# Shaping a minibinder for the LSM12 Sm domain

A phenylalanine sits in a loop of the Sm domain of *Drosophila melanogaster* LSM12 homolog A, offering an aromatic ring beside the edge of a β-sheet. This surface was the target for an 83-residue minibinder.

Target sequence: VNAVNDCFSIGSTVVCTTCFNEEVEGEVLAFDHNTKMLILKCRSKSTEELSDIYAMNLSLCSNVQVIKEC

Starting binder: SISRLARGVGEVLTEAFEGVEAGEITYMKRTLYDDNDNEFTLEIYYSPKKEAASLVLTGDDKDEKVLRQVVEALLEVFRKYRN

Folding the sequences together gives this model.
Amino acid sequence: VNAVNDCFSIGSTVVCTTCFNEEVEGEVLAFDHNTKMLILKCRSKSTEELSDIYAMNLSLCSNVQVIKEC
Amino acid sequence: SISRLARGVGEVLTEAFEGVEAGEITYMKRTLYDDNDNEFTLEIYYSPKKEAASLVLTGDDKDEKVLRQVVEALLEVFRKYRN
């Protein structure tokens, strides 16, 4: 599976569709190769002064794209 | 030493994984506080069918040291419960 070989640079901006069919766009804070967990910092929908720290399993995401490299 | 927020995140996520193993939760929400009493909201969603979880921590992320500690706490728990 192609997703298991992906590497994400910390600070890059990524967009993906989660296994719950939500599009998430955020800055990579961490990617753990062993667990495939991707951790993103996203703007909060409810308050623009706040951030949402989103953690998800990359192996279960689709349409993964790096839109800005750092 | 680690911040109150990072420790709290690790403890709540651990509780969530243990509740999932018991078959008891698909959603959990907790309020957590950093060392300056700033409020954070932690939400955890689990789908038994997909064997998949997602997590959202909402709050003021201005303290980068604390943010790093939160990320490490999350990864530590994920590594422990990946199987």

All structures and effects on binding were computed with a model, and none was measured.

In the starting design, binder strand 3 paired with the backbone of target S51, I53 and A55, while binder helix 2 covered target L29, M37 and I39. Each design was made from the best one so far, called the template. Below, target residues are identified as such, and all others belong to the binder.

## 1. F78→W

The change F78→W, in helix 2, left the modelled interaction about as strong as before. The phenylalanine had rested against target M37 and A55. The larger indole kept the methionine contact and exchanged the alanine for target T35, M56 and N57. Its wider reach brought no net benefit, and the starting design remained the template.

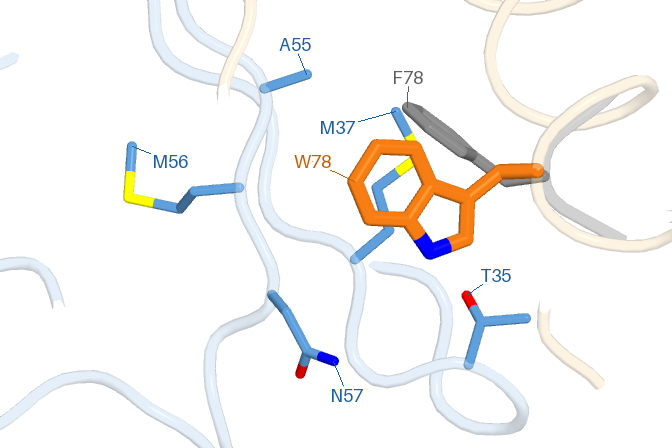
F78→W near target M37, A55 and N57, with the old side chain gray, the new one orange and target residues blue. These views use one predicted model apiece and draw its polar contacts as dashes; some don't hold up in repeat predictions, and the text doesn't count them.

## 2. S54→E, V56→I and G59→I

With S54→E, V56→I and G59→I in strand 3, the design was about as likely to bind, by the model. Where serine had only grazed the surface, E54 lay against target F20 and hydrogen-bonded to target T18, Y54 and the C19 backbone. I56 kept the valine's partners, and I59 reached target I53. Losses elsewhere, including the salt bridge from R79 to target D32, may have offset these gains. None of the changes was kept.

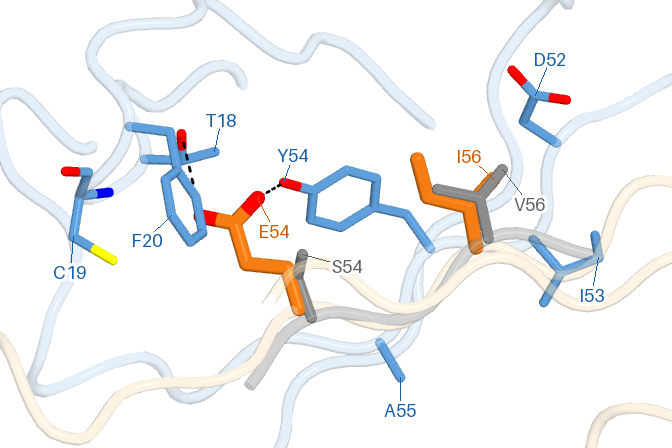
S54→E and V56→I beside target T18, F20, D52 and Y54.

## 3. F78→L

The modelled interaction got weaker with F78→L, so phenylalanine stayed. Leucine still touched target M37 but no longer reached target A55. Tryptophan had lost that contact without penalty, which suggests that leucine suffered from giving it up without finding other partners.

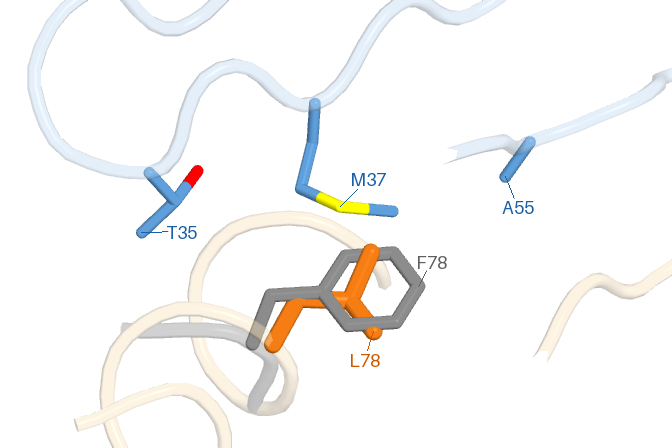
F78→L beside target T35, M37 and A55.

## 4. L55→V and L74→M

Together, L55→V and L74→M made binding more likely, by the model, and this design became the template. In strand 3, valine preserved the backbone hydrogen bond to target A55, though not leucine's packing against it. In helix 2, the flexible methionine kept target I39 and extended to target I53. It may have filled the hydrophobic space better, but neither change was tested alone.

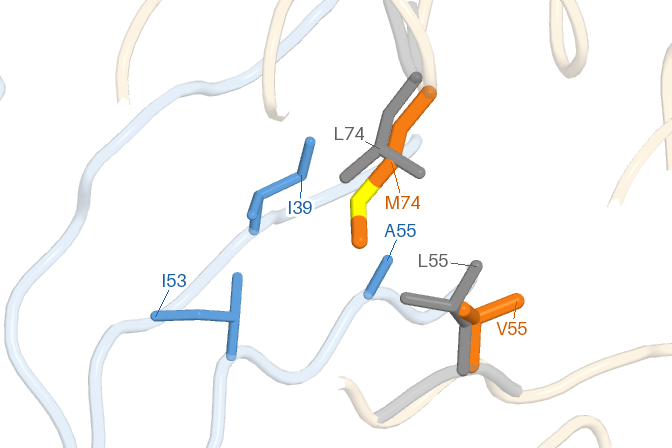
L55→V and L74→M with target I39, I53 and A55.

## 5. S54→H, T58→K and R82→L

A slightly stronger modelled interaction followed S54→H, T58→K and R82→L, and all three were carried forward. Serine had touched target F20, whereas the histidine ring also met target T18, Y54 and M56. K58 lay against target D52, replacing threonine's hydrogen bond. In the terminal loop, where arginine had made little contact, L82 settled against target T35 and M37. A backbone hydrogen bond also formed between A53 and target N57. Any of these could have contributed.

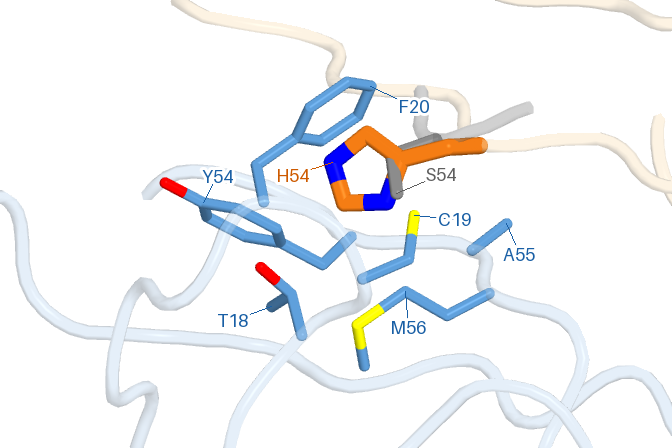
S54→H among target T18, F20, Y54 and M56.

## 6. Y45→W and F78→I

Combining Y45→W with F78→I made little difference to predicted binding, and the template stood. In strand 2, tryptophan met target F20 as tyrosine had. I78 kept target M37 and traded target A55 for T35. That replacement contact may distinguish it from leucine, although the accompanying change clouds the comparison.

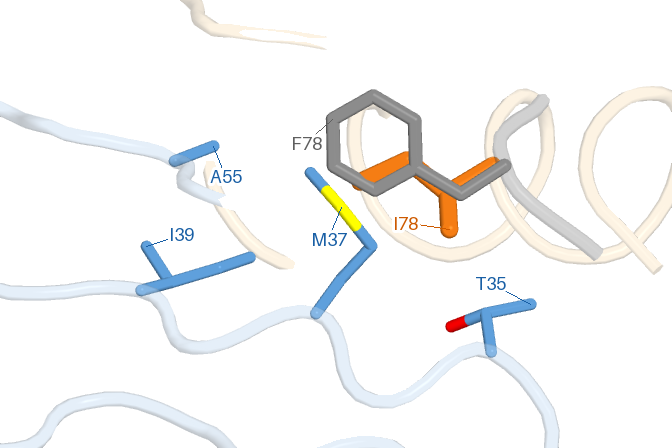
F78→I near target T35, M37 and A55.

## 7. D61→N and L75→R

The modelled interaction held steady with D61→N and L75→R, and neither was adopted. Unlike the loosely engaged aspartate, N61 hydrogen-bonded from its loop to the backbone of target S51 and touched target I53. In helix 2, R75 kept target A30 but lost leucine's hydrophobic contact with target I39. Gain and loss may have cancelled.

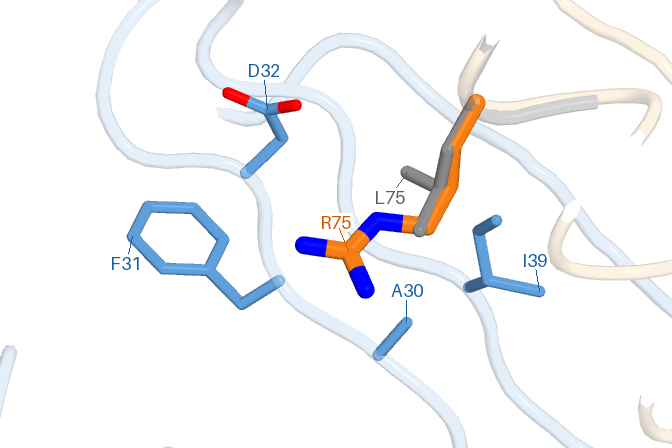
L75→R beside target A30, D32 and I39.

## 8. F78→Y

By the model, F78→Y made the design far less likely to bind, and it was discarded. The ring still touched target M37 and A55, but the bond from A53 to target N57 disappeared, as did the contact between A52 and target L60. Tyrosine differs only by a hydroxyl group, which may have been costly to bury here or may have displaced the neighbouring strand.

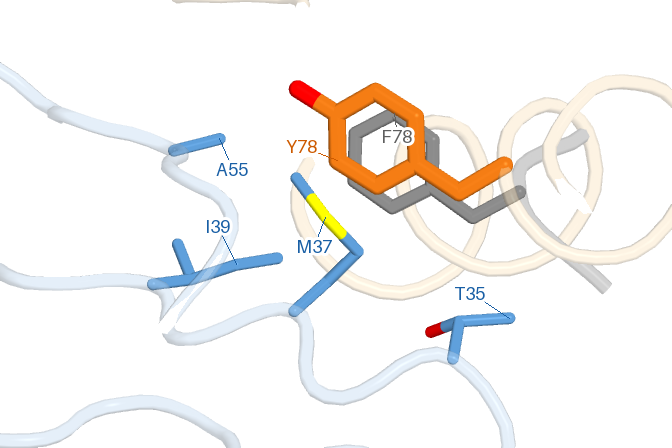
F78→Y with target M37, I39 and A55.

## 9. L75→W and F78→Y

Pairing L75→W with F78→Y left the modelled interaction far weaker than the template's, so neither was retained. W75 added target F31 and D32 to leucine's contacts. Y78 left target A55 and hydrogen-bonded to target N57 and the T35 backbone, while A53 again lost its backbone bond. Finding polar partners for the tyrosine was apparently no remedy.

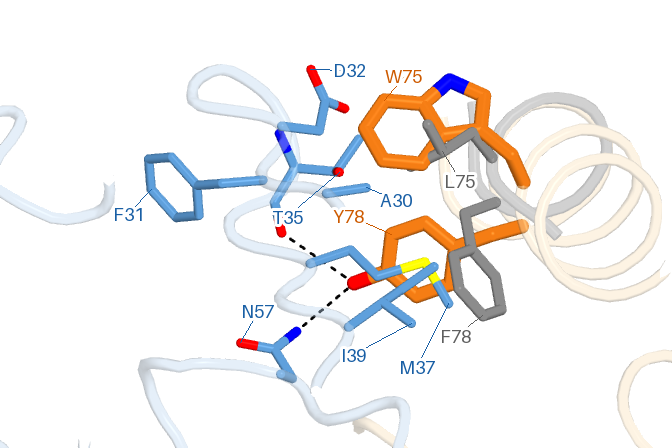
L75→W and F78→Y among target F31, D32, T35, M37 and N57.

## 10. Y45→R

Y45→R weakened the modelled interaction, and tyrosine was kept. Arginine stayed against target F20 while adding a salt bridge to target E22 and a hydrogen bond to target Y54. However, strand 3 lost contacts with target M56, N57 and L60. Surface polar bonds compete with water, and these perhaps could not repay the losses.

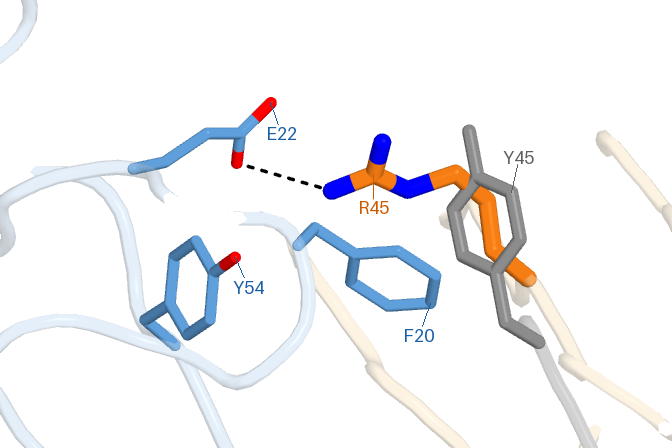
Y45→R near target F20, E22 and Y54.

## 11. D60→I

With D60→I, the modelled interaction got stronger, giving a new template. At the end of strand 3, aspartate had leaned on target L50. Isoleucine instead made a backbone hydrogen bond with target S51, as did neighbouring G59. Because β-branched residues favor extended conformations, the benefit plausibly came from better strand pairing.

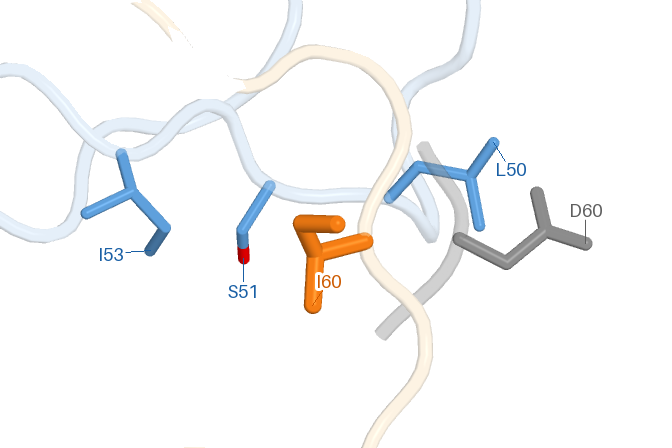
D60→I alongside target L50, S51 and I53.

## 12. H54→L

Binding became less likely, by the model, after H54→L, and the change was dropped. Leucine maintained contact with target T18, F20 and Y54 but missed target M56, and A52 came away from target N57 and L60. The flat histidine ring seems to have fitted this patch better than a branched aliphatic group.

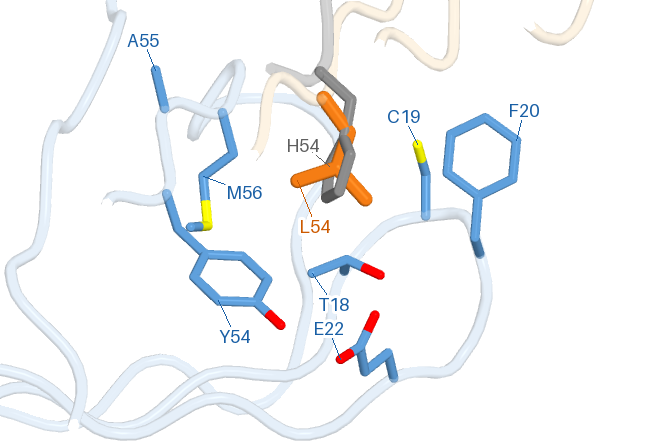
H54→L among target T18, F20, Y54 and M56.

## 13. H54→L and N83→Q

The design carrying H54→L and N83→Q was probably less likely to bind, by the model, and did not replace the template. Of histidine's partners, leucine retained only target F20. The longer terminal glutamine reached target T35, which asparagine had scarcely met, but L82 lost its own contact there, so Q83 seemingly offered little compensation.

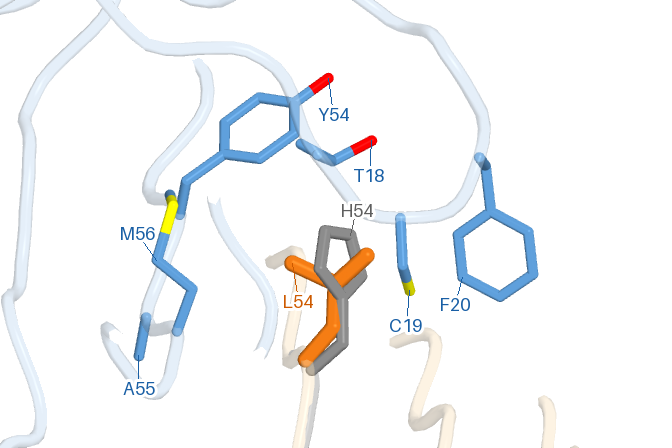
H54→L beside target F20, Y54 and M56.

## 14. Y45→N and H54→L

Y45→N together with H54→L gave a weaker modelled interaction, leaving the template unchanged. Asparagine still touched target F20, while leucine lost target T18 and M56. Since H54→L had been unfavorable alone, the cost of removing the tyrosine ring, if any, remained unclear.

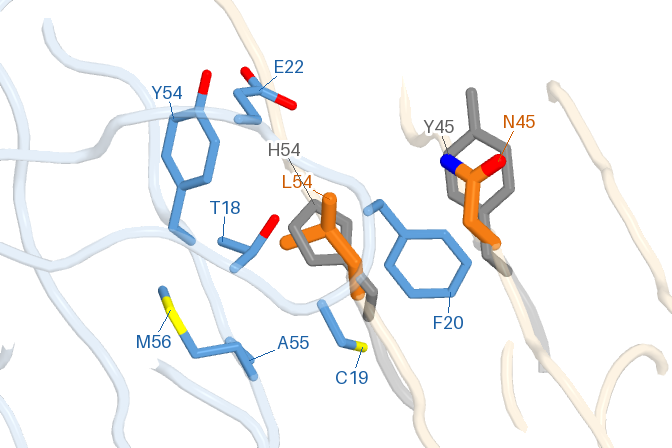
Y45→N and H54→L around target T18, F20, Y54 and M56.

## 15. L67→V

The model rated binding about equally likely after L67→V, and leucine stayed. The shorter side chain in helix 2 touched target L29 instead of I53, while I60 picked up the contact with target I53. Hydrophobic packing appears simply to have been redistributed.

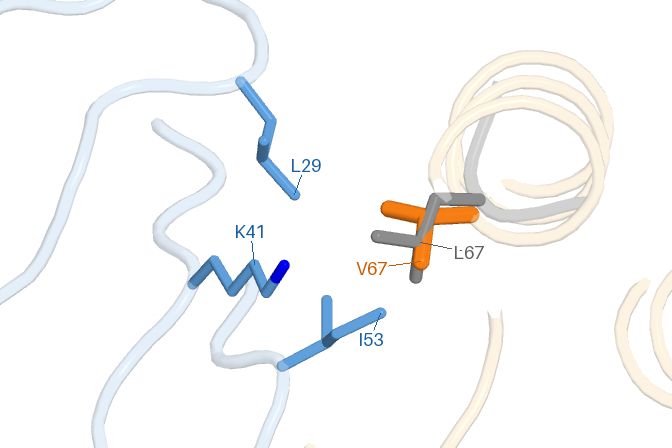
L67→V near target L29, K41 and I53.

## 16. G59→I

On its own, G59→I made the modelled interaction weaker and was set aside. Isoleucine preserved glycine's backbone bonds to target S51 and D52 and added contact with target L50. Farther along the strand, however, A52 lost target N57 and L60, and H54 lost target T18. The bulk may have shifted the strand in this template, although design 2 had tolerated it among different neighbours.

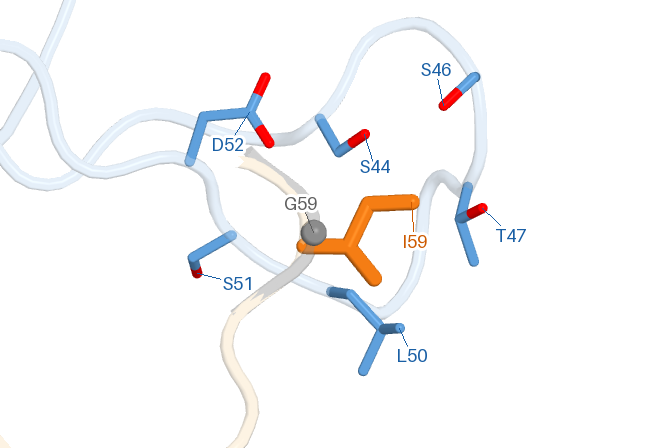
G59→I beside target L50, S51 and D52.

## 17. E51→L and A52→W

Predicted binding was essentially unchanged by E51→L and A52→W, at the start of strand 3, and neither was kept. Glutamate had hardly engaged the target, whereas L51 took over the contact with target L60 from position 52. W52 made a backbone hydrogen bond to target N57 in place of alanine's packing. The larger residues thus served much the same partners.

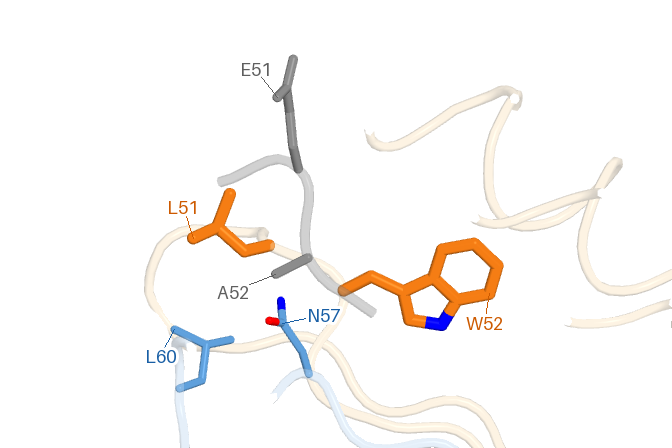
E51→L and A52→W with target N57 and L60.

## 18. S47→F

S47→F strengthened the modelled interaction and entered the template. Serine at this strand 2 position had made no steady contact in the preceding template, but the phenyl ring reached both target C19 and L60. Covering these nonpolar side chains, with no contacts lost elsewhere, probably explains the gain.

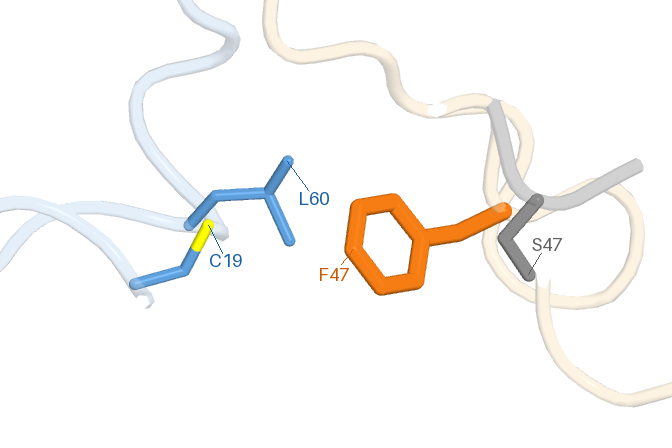
S47→F next to target C19 and L60.

## What the target wants from a binder

Design 18 was the best overall, carrying S47→F, S54→H, L55→V, T58→K, D60→I, L74→M and R82→L. By the model, it was far more likely to bind than the starting design, and its interface was predicted with confidence.

Final binder: SISRLARGVGEVLTEAFEGVEAGEITYMKRTLYDDNDNEFTLEIYYFPKKEAAHVVLKGIDKDEKVLRQVVEAMLEVFRKYLN

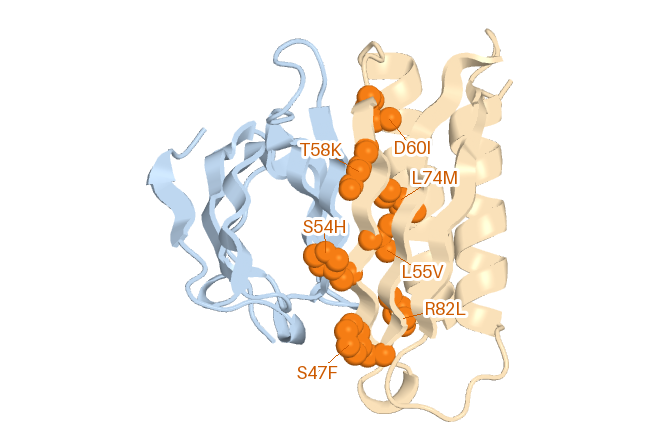
The final complex, with the target pale blue, the binder pale orange and side chains that differ from the start as orange spheres.

The predictions favor a binder strand paired with the backbone of target S51, I53, A55 and N57, with nonpolar packing on either side. Along that strand, they prefer glycine at 59 beside a β-branched isoleucine at 60. Around target C19 and F20, they favor rings: an aromatic residue at 45, phenylalanine at 47 and histidine at 54. Over target L29, M37 and I39, the favored design places hydrophobic residues at 67, 71, 74, 75, 78 and 82, flanked by a hydrogen bond from R68 to the target L29 backbone and a salt bridge from R79 to target D32. Nothing tried at 78 surpassed phenylalanine, although tryptophan was tolerated.

The predictions argue most strongly against tyrosine at 78, and also against leucine at 54 or 78, arginine at 45, and isoleucine at 59 next to I60. They tend to favor an added contact only when the existing strand pairing and nearby packing survive.